# Substitutions in a minibinder against a DNA repair methyltransferase

The target is methylated-DNA--[protein]-cysteine S-methyltransferase from a Gemmatimonadota bacterium.

Target sequence: MQEARHRQDWDDPSYAPRDPVTGLREHLESRYGEISWEPAETGRPLQALRRYFDGDVRAIDKLDVDPGGTEFQAEIWRRLRDIPAGATSTYGDLARSAGRPDAARAAGGAVGANPIPIVIPCHRIVGSNRTLTGFGGGLPRKKWLLEHEGALARTLL

Starting binder: MSSLEEIIEILADPDDSPRAQNAKILKVASYAAMQPNKRAARRLIRALQRAHREGKVRIPEEIAEYLEELLELIDEMPDFLFPDDR

Here is the predicted structure of the unmutated complex.
């Protein structure tokens, strides 16, 4: 549904004393995208998260966020977002993908400092023997997230 | 430091760019999702709203509007995400 603010010509300094009745004046280019103006749902990160919990596990992949952090943290967090839903990785592989193959312990520190869990998917890092290793939200949450994403078989109970 | 205090520090960051605002909103949602149960998550968000209304903390208006949406999202989140709600 279009918002009323897109149908007004108040930004045009020559607008006043024009014919206010006809819809033909509304032929201006701004009217071409009358309903489709919200492709990313500006300011709608919670809607993407809602869709994620509803089963659209890729709904959060395109959210544009600036998590802050150091250059190294930001690189690790970017490499975390490269791990797709349904897949897992290890600290060692993560460090290698960030160009720091000898920095697995430092990568673990950056993973633990993740300021936006789920959207930056630190839960997709598992131990090299595929054990569920630490997660700030606790192992039950990590297991649930991995099952939700299809990386683990669901527990029916 | 309490989750409320950490949220207040996050929201005090003056960067209001769309990318930074998205991060702030999602950080608040993450703190709520990490609460032990839905009641605790809602209590955290309502405490933040109250602090804002009372002038004890300044919350950007865009984020203040999202706090109601977040309360709705908490109600809809899977119960299993909140292990103490079982």
């Amino acid at each position: 549904m279009q918002e009323a603010r897109h149908r007004q010509d108040w930004d045009d300094p020559s607008y006043a004393p024009r014919d206010p009745v006809t819809g033909l004046r509304e032929h201006l280019e701004s009217r071409y995208g009358e309903i489709s103006w919200e492709p990313a749902e500006t300011g709608r990160p919670l809607q993407a998260l809602r869709r994620y919990f509803d089963g659209d596990v890729r709904a959060i992949d395109k959210l544009d966020v600036d998590p802050g952090g150091t250059e190294f943290q930001a690189e690790i967090w970017r490499r975390l977002r490269d791990i797709p839903a349904g897949a897992t990785s290890t600290y060692g592989d993560l460090a290698r993908s960030a160009g720091r193959p000898d920095a697995a312990r430092a990568a673990g520190g950056a993973v633990g400092a993740n300021p936006i869990p789920i959207v930056i998917p630190c839960h997709r890092i598992v131990g090299s023997n595929r054990t569920l290793t630490g997660f700030g939200g606790g192992l039950p949450r990590k297991k649930w997230l991995l099952e939700h994403e299809g990386a683990l078989a669901r527990t029916l109970l | 430091m309490s989750s409320l205090e950490e949220i207040i520090e996050i929201l005090a960051d003056p960067d209001d760019s769309p990318r930074a605002q998205n991060a702030k909103i999602l950080k608040v949602a993450s703190y709520a999702a990490m609460q032990p149960n839905k009641r605790a998550a809602r209590r955290l968000i309502r405490a933040l709203q109250r602090a804002h209304r009372e002038g004890k903390v300044r919350i950007p208006e865009e984020i203040a509007e999202y706090l109601e949406e977040l309360l709705e999202l908490i109600d809809e989140m899977p119960d299993f995400l909140f292990p103490d709600d079982r």

Every structure and outcome here is a computed prediction, and no affinity has been measured.

## The binder's second and fourth helices

What happens with methionine in place of the binder's Leu26 and phenylalanine in place of its Leu70? Leu26, in helix 2, rests against target Pro45, Ile116 and Val119, while Leu70, in helix 4, grazes target Leu46. Predicted affinity decreases sharply, and the mutant has no reliable placement. Both new residues are hydrophobic, so shape may be the problem. The starting binder remains the working design.

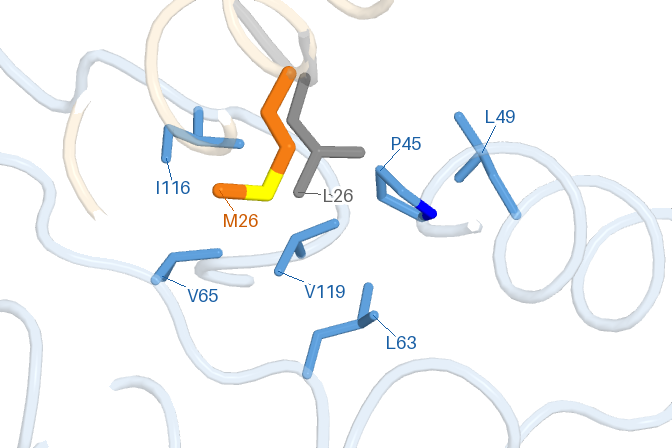
Methionine (orange) in place of Leu26 (gray), overlaid on the earlier pose, with target Pro45, Ile116 and Val119 in blue. In every panel, a dashed line is a polar contact in that particular model; some don't hold up in repeat predictions, and the text doesn't count them.

How does the binder fare with glutamate in place of Lys27 and glycine in place of Leu73? Lys27 lies against target Pro115 and Ile116, and Leu73 against target Leu46, Leu49 and Arg50. This mutant scores far below the working design. Its position on the target is uncertain. Glutamate offers less hydrocarbon than lysine, and glycine has no side chain, so either could cost packing.

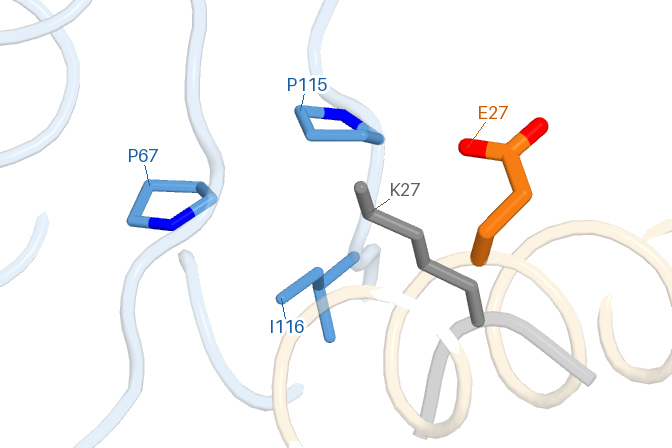
Glutamate in place of Lys27, overlaid on the earlier pose near target Pro115 and Ile116.

What about isoleucine in place of Ala33 and leucine in place of Met77? Ala33, in helix 2, hydrogen-bonds through its backbone to target Arg141. Met77, just past helix 4, touches target Phe53. The mutant is predicted to bind more tightly and becomes the working design. Both new side chains meet Phe53, and binder Ser30 gains a hydrogen bond to the backbone of target Pro117. Fuller hydrophobic cover of the Phe53 ring may explain the gain, though the credit belongs to the pair.

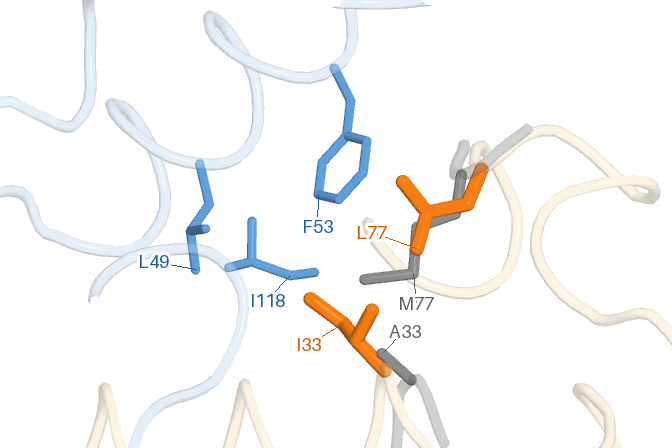
Isoleucine in place of Ala33 and leucine in place of Met77, with target Leu49, Phe53 and Ile118.

What follows from leucine in place of both Gln35 and Tyr66? The backbone of Gln35, in a loop, bonds to target Arg141, and Tyr66, in helix 4, leans on target Leu46. Predicted binding is improved, and both substitutions are carried forward. Leu35 keeps the backbone bond, while Leu66 touches target Thr42 and Leu46. The binder shifts and loses a few contacts, including the Ser30 hydrogen bond. It may sit better overall, but neither substitution is isolated.

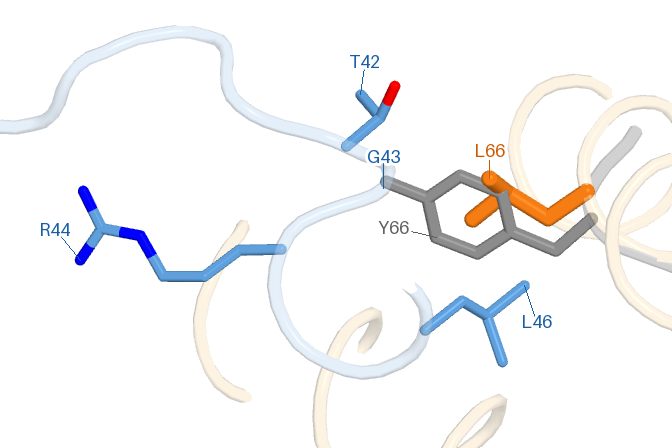
Leucine in place of Tyr66, beside target Thr42, Gly43 and Leu46.

## Around target Arg141 and the Pro115–Ile118 loop

How does the interface respond to tyrosine in place of Met34 and phenylalanine in place of Leu81? Met34 ends helix 2 against target Pro117, Phe135 and Arg141. Leu81, in the tail, nestles among target Phe53, Arg141, Trp144 and Leu145. The mutant is expected to be a weaker binder and is set aside. Yet both rings keep the old contacts and reach target Ile118, and Tyr34 also meets target Gly137. The contacts do not explain the decline, and touching more residues need not mean fitting better.

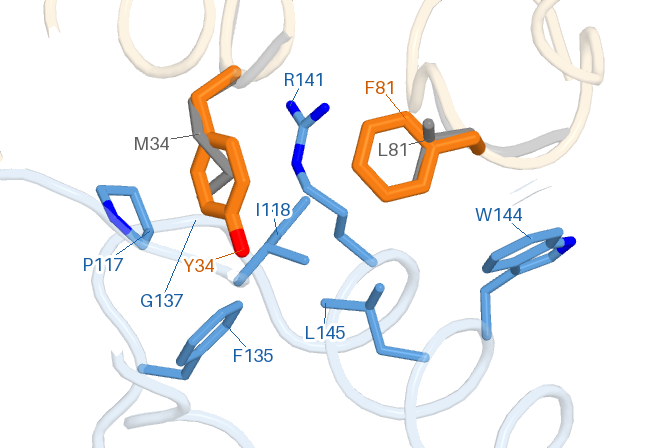
Tyrosine in place of Met34 and phenylalanine in place of Leu81, with the old binder overlaid on the new pose near target Ile118, Phe135 and Arg141.

What comes of tyrosine in place of Ser30 and glutamine in place of Leu73? Ser30, in helix 2, sits against target Ile116, and Leu73 now lies along target Arg50. Predicted binding is greatly reduced, with no dependable model of the complex. Tyrosine may crowd the target loop, or polar glutamine may pack poorly along the arginine's hydrocarbon stem.

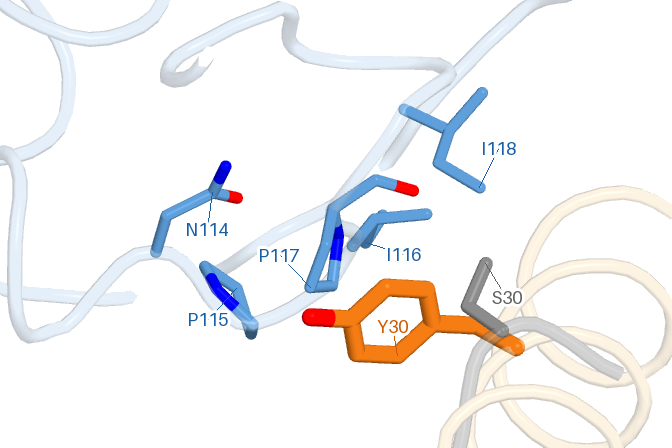
Tyrosine in place of Ser30, overlaid on the earlier pose beside target Pro115, Ile116 and Pro117.

What is the effect of glutamate in place of Asn22 and alanine in place of Ile33? Asn22, in helix 2, touches target Pro45, while Ile33 covers target Phe53 and bonds through its backbone to target Arg141. The mutant is predicted to bind much more weakly and finds no convincing placement. Alanine probably gives up the Phe53 contact. However, the starting binder docks with alanine there, so the new charge near target Glu41 may also matter.

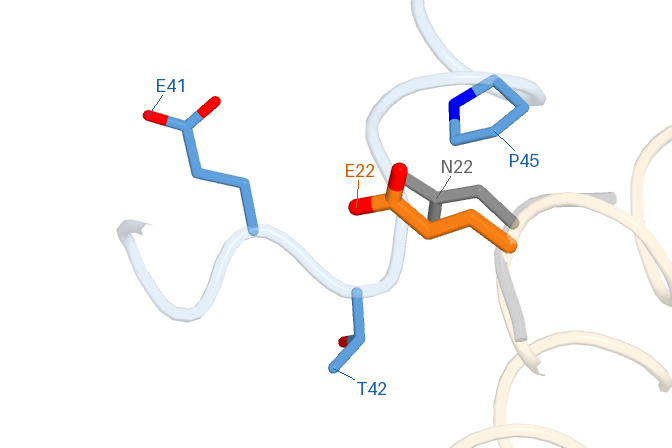
Glutamate in place of Asn22, overlaid on the earlier pose with target Glu41, Thr42 and Pro45.

And with serine in place of Pro36 and methionine in place of Leu81? Pro36, in a loop, only brushes target Arg141, whereas Leu81 occupies the patch between target Phe53 and Trp144. Predicted affinity decreases steeply. Both new residues retain the old contacts, which leaves the drop unexplained. Each is more flexible than its predecessor, so lost rigidity is one possibility.

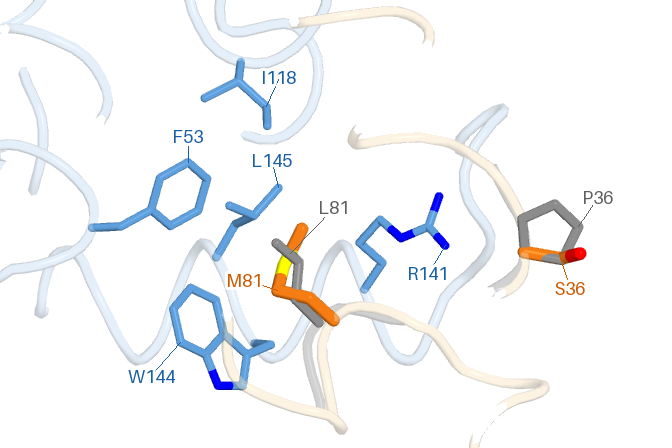
Methionine in place of Leu81 and serine in place of Pro36, with target Phe53, Arg141 and Trp144.

## Target Asp64, Asp66 and the Leu46–Phe53 helix

What does asparagine in place of Arg19 do alongside tryptophan in place of Leu70? Arg19, in helix 2, forms salt bridges with target Asp64 and Asp66, and Leu70 now rests on target Leu46. The mutant scores far below the working design, and its docking is unresolved. Neutral asparagine cannot form salt bridges. Tryptophan may also be too bulky, as phenylalanine may have been at the same position.

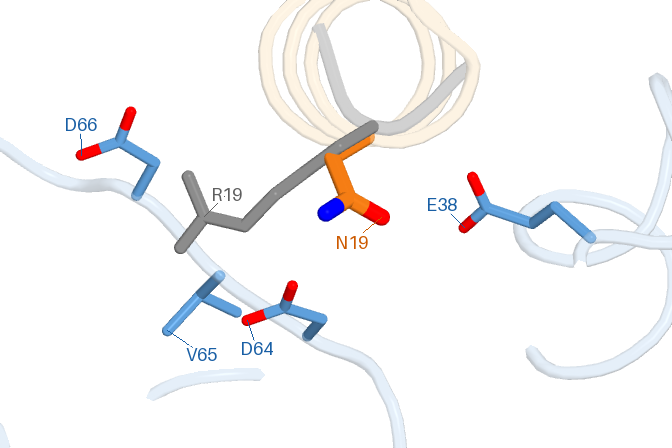
Asparagine in place of Arg19, overlaid on the earlier pose near target Asp64 and Asp66.

What changes with glutamine in place of Met1 and tyrosine in place of Leu77? Met1 has no lasting target contact in this model, while Leu77 presses on target Phe53. A much weaker binder is expected. Gln1 stays free, and Tyr77 keeps Phe53 while adding a hydrogen bond to target Asp54. But the binder moves, Leu81 loses target Arg141 and Leu145, and Pro78 loses target Trp144. The ring may displace the tail at a cost that one hydrogen bond cannot repay.

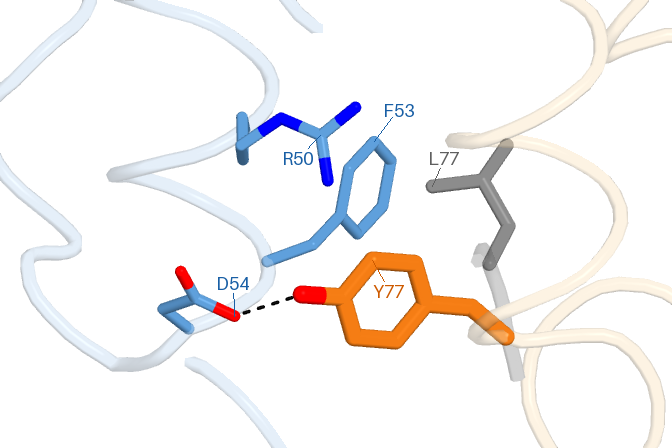
Tyrosine in place of Leu77, with target Arg50, Phe53 and Asp54.

## The patch around target Phe53, Arg141 and Trp144

Where do alanine in place of Ile33 and glutamate in place of Leu81 leave the binder? Both old residues touch target Phe53 and bond through their backbones to target Arg141. Leu81 also reaches target Trp144 and Leu145. Predicted binding is strongly reduced. The binder shifts, Ala33 keeps only its backbone bond, and Glu81 makes no stable contact. Removing hydrophobic cover from two sides of Phe53 is a likely cause.

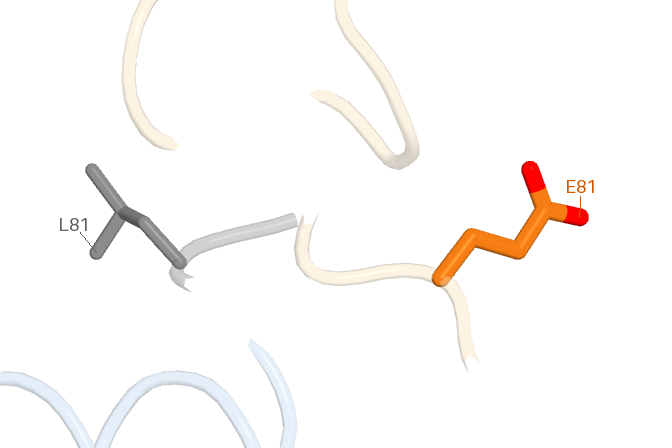
Glutamate in place of Leu81, with the old binder overlaid on the new pose and no target residue near enough to draw.

What results from valine in place of Met34 and leucine in place of Glu76? Met34 reaches target Pro117, Phe135 and Arg141, and Glu76, in helix 4, forms a salt bridge with target Arg50. The mutant is predicted to bind far more weakly. No trustworthy arrangement emerges. Valine may lack methionine's reach and flexibility, and leucine cannot pair with a charge.

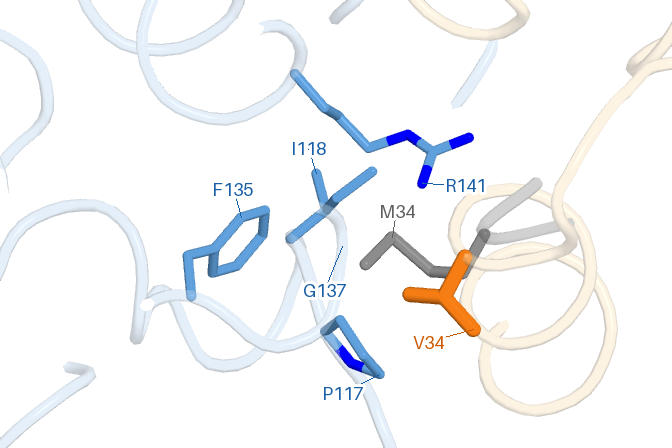
Valine in place of Met34, overlaid on the earlier pose with target Pro117, Phe135 and Arg141.

How about arginine in place of Glu65 and glutamate in place of Phe80? Glu65, in helix 4, has no regular target partner, and Phe80, in the tail, just skims target Trp144. Predicted affinity increases, making this the working design. Arg65 is likewise unpartnered and Glu80 still skims Trp144, so the contacts offer no explanation. Replacing a little-used hydrophobic ring or rearranging surface charge might help.

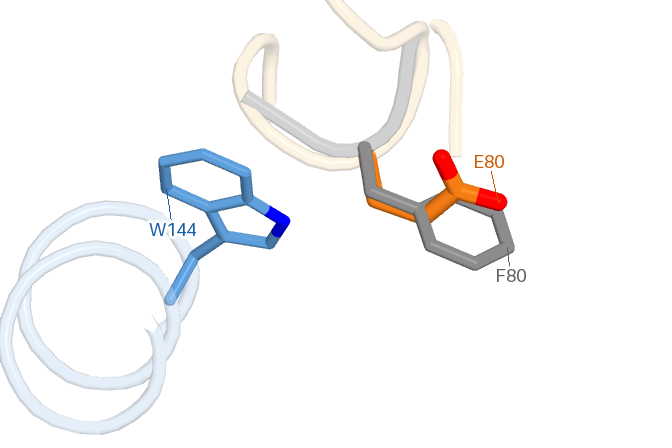
Glutamate in place of Phe80, near target Trp144.

## Along the fourth helix and the adjoining loops

What happens with glycine in place of Leu73 and methionine in place of Arg86? Leu73 lies along target Arg50, and Arg86, at the chain's end, touches target Pro140. The mutant scores below the working design. Gly73 hardly reaches Arg50, and Met86 loses its hold on the target. Either loss could matter, although this third unfavorable mutant lacking Leu73 suggests that its packing is useful.

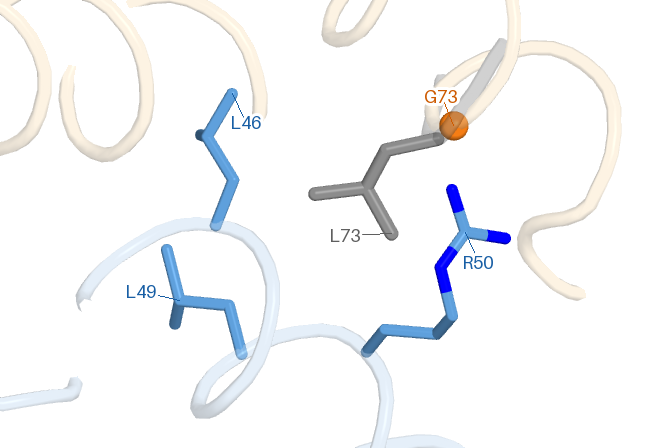
Glycine in place of Leu73, with target Leu46, Leu49 and Arg50.

What is the effect of glutamine in place of both Tyr31 and Leu66? Tyr31, in helix 2, has no consistent target contact, while Leu66 now rests on target Gly43 and Leu46. Predicted binding is essentially unchanged, so the working design stays. Gln31 brushes target Pro115, Gln66 only grazes target Leu46, and binder Arg19 loses its salt bridge to target Asp66. Neither that bridge nor the Leu66 packing appears essential.

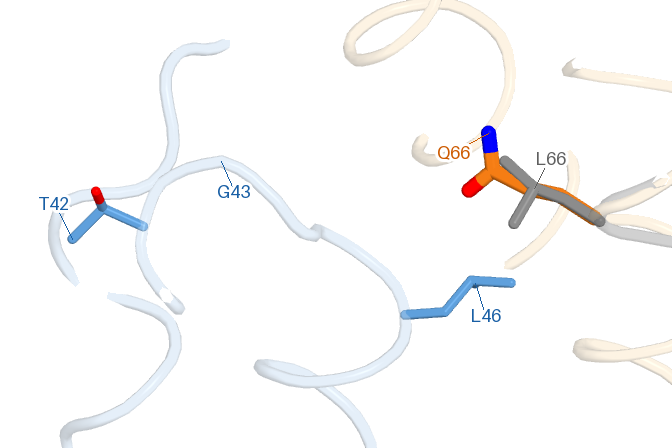
Glutamine in place of Leu66, beside target Thr42, Gly43 and Leu46.

And if glutamine in place of Tyr31 comes with serine in place of Asn37? Neither Tyr31 nor the loop residue Asn37 steadily touches the target. The mutant scores about level with the working design and is not adopted. Ser37 stays clear, Gln31 again brushes target Pro115, and the bridge from binder Arg19 to target Asp66 again disappears. These peripheral positions seem tolerant of polar residues.

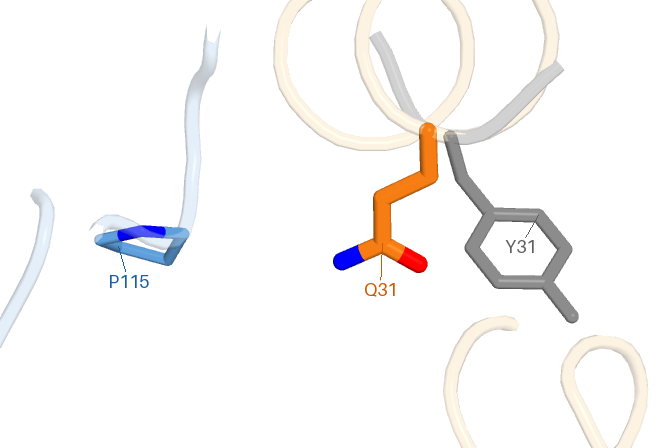
Glutamine in place of Tyr31, near target Pro115.

How does the binder fare with lysine in place of Glu76 and serine in place of Leu81? Glu76 pairs with target Arg50, and Leu81 contacts target Phe53, Arg141, Trp144 and Leu145. Predicted affinity decreases greatly. Lys76 has no partner, and Ser81 keeps only Trp144 and the backbone bond to Arg141. Binder Ile25 also loses target Pro45. Reversing the charge and stripping hydrophobic packing could both contribute.

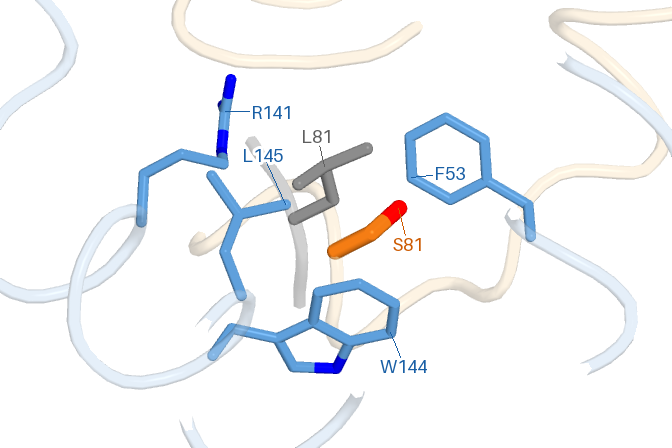
Serine in place of Leu81, with target Phe53, Arg141, Trp144 and Leu145.

## What the predictions favor

The best design carries Ile33, Leu35, Arg65, Leu66, Leu77 and Glu80. It is predicted to bind far more tightly than the starting binder, with a confidently modelled interface.

Final binder: MSSLEEIIEILADPDDSPRAQNAKILKVASYAIMLPNKRAARRLIRALQRAHREGKVRIPEEIARLLEELLELIDELPDELFPDDR

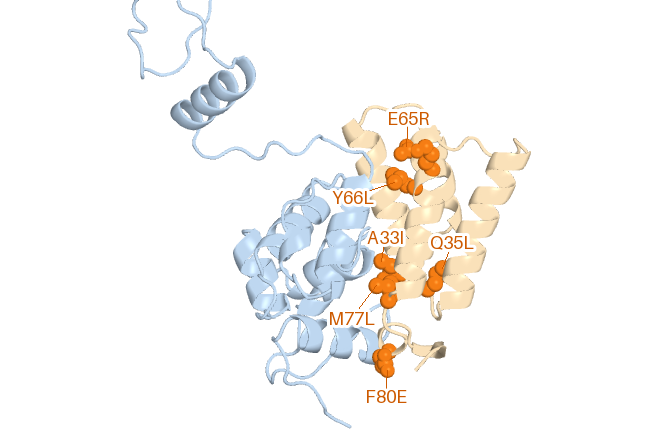
The final complex, with the target pale blue, the binder pale orange and side chains that differ from the start as orange spheres.

Because substitutions come in pairs, preferences at single positions are inferences. The predictions favor branched aliphatic side chains around target Phe53, supplied by binder Ile33, Leu77 and Leu81. Leu81 also reaches target Trp144 and Leu145, and every mutant replacing it scores lower. Target Arg141 takes backbone hydrogen bonds from binder positions 33, 34, 35 and 81, while flexible Met34 packs against target Pro117 and Phe135.

Elsewhere, the models favor binder Leu26 against target Pro45, Ile116 and Val119, a small residue at 30, and leucines at 70 and 73 against target Leu46 and Arg50. They favor opposite charges too, with binder Arg19 facing target Asp64 and Asp66, and binder Glu76 facing target Arg50. Binder positions 31, 37, 66 and 80 appear to accept polar side chains.

On these predictions, avoid aromatic rings at binder positions 30, 34, 70, 77 and 81, glycine or polar residues at 73 and 81, and removing the charge at 19 or 76.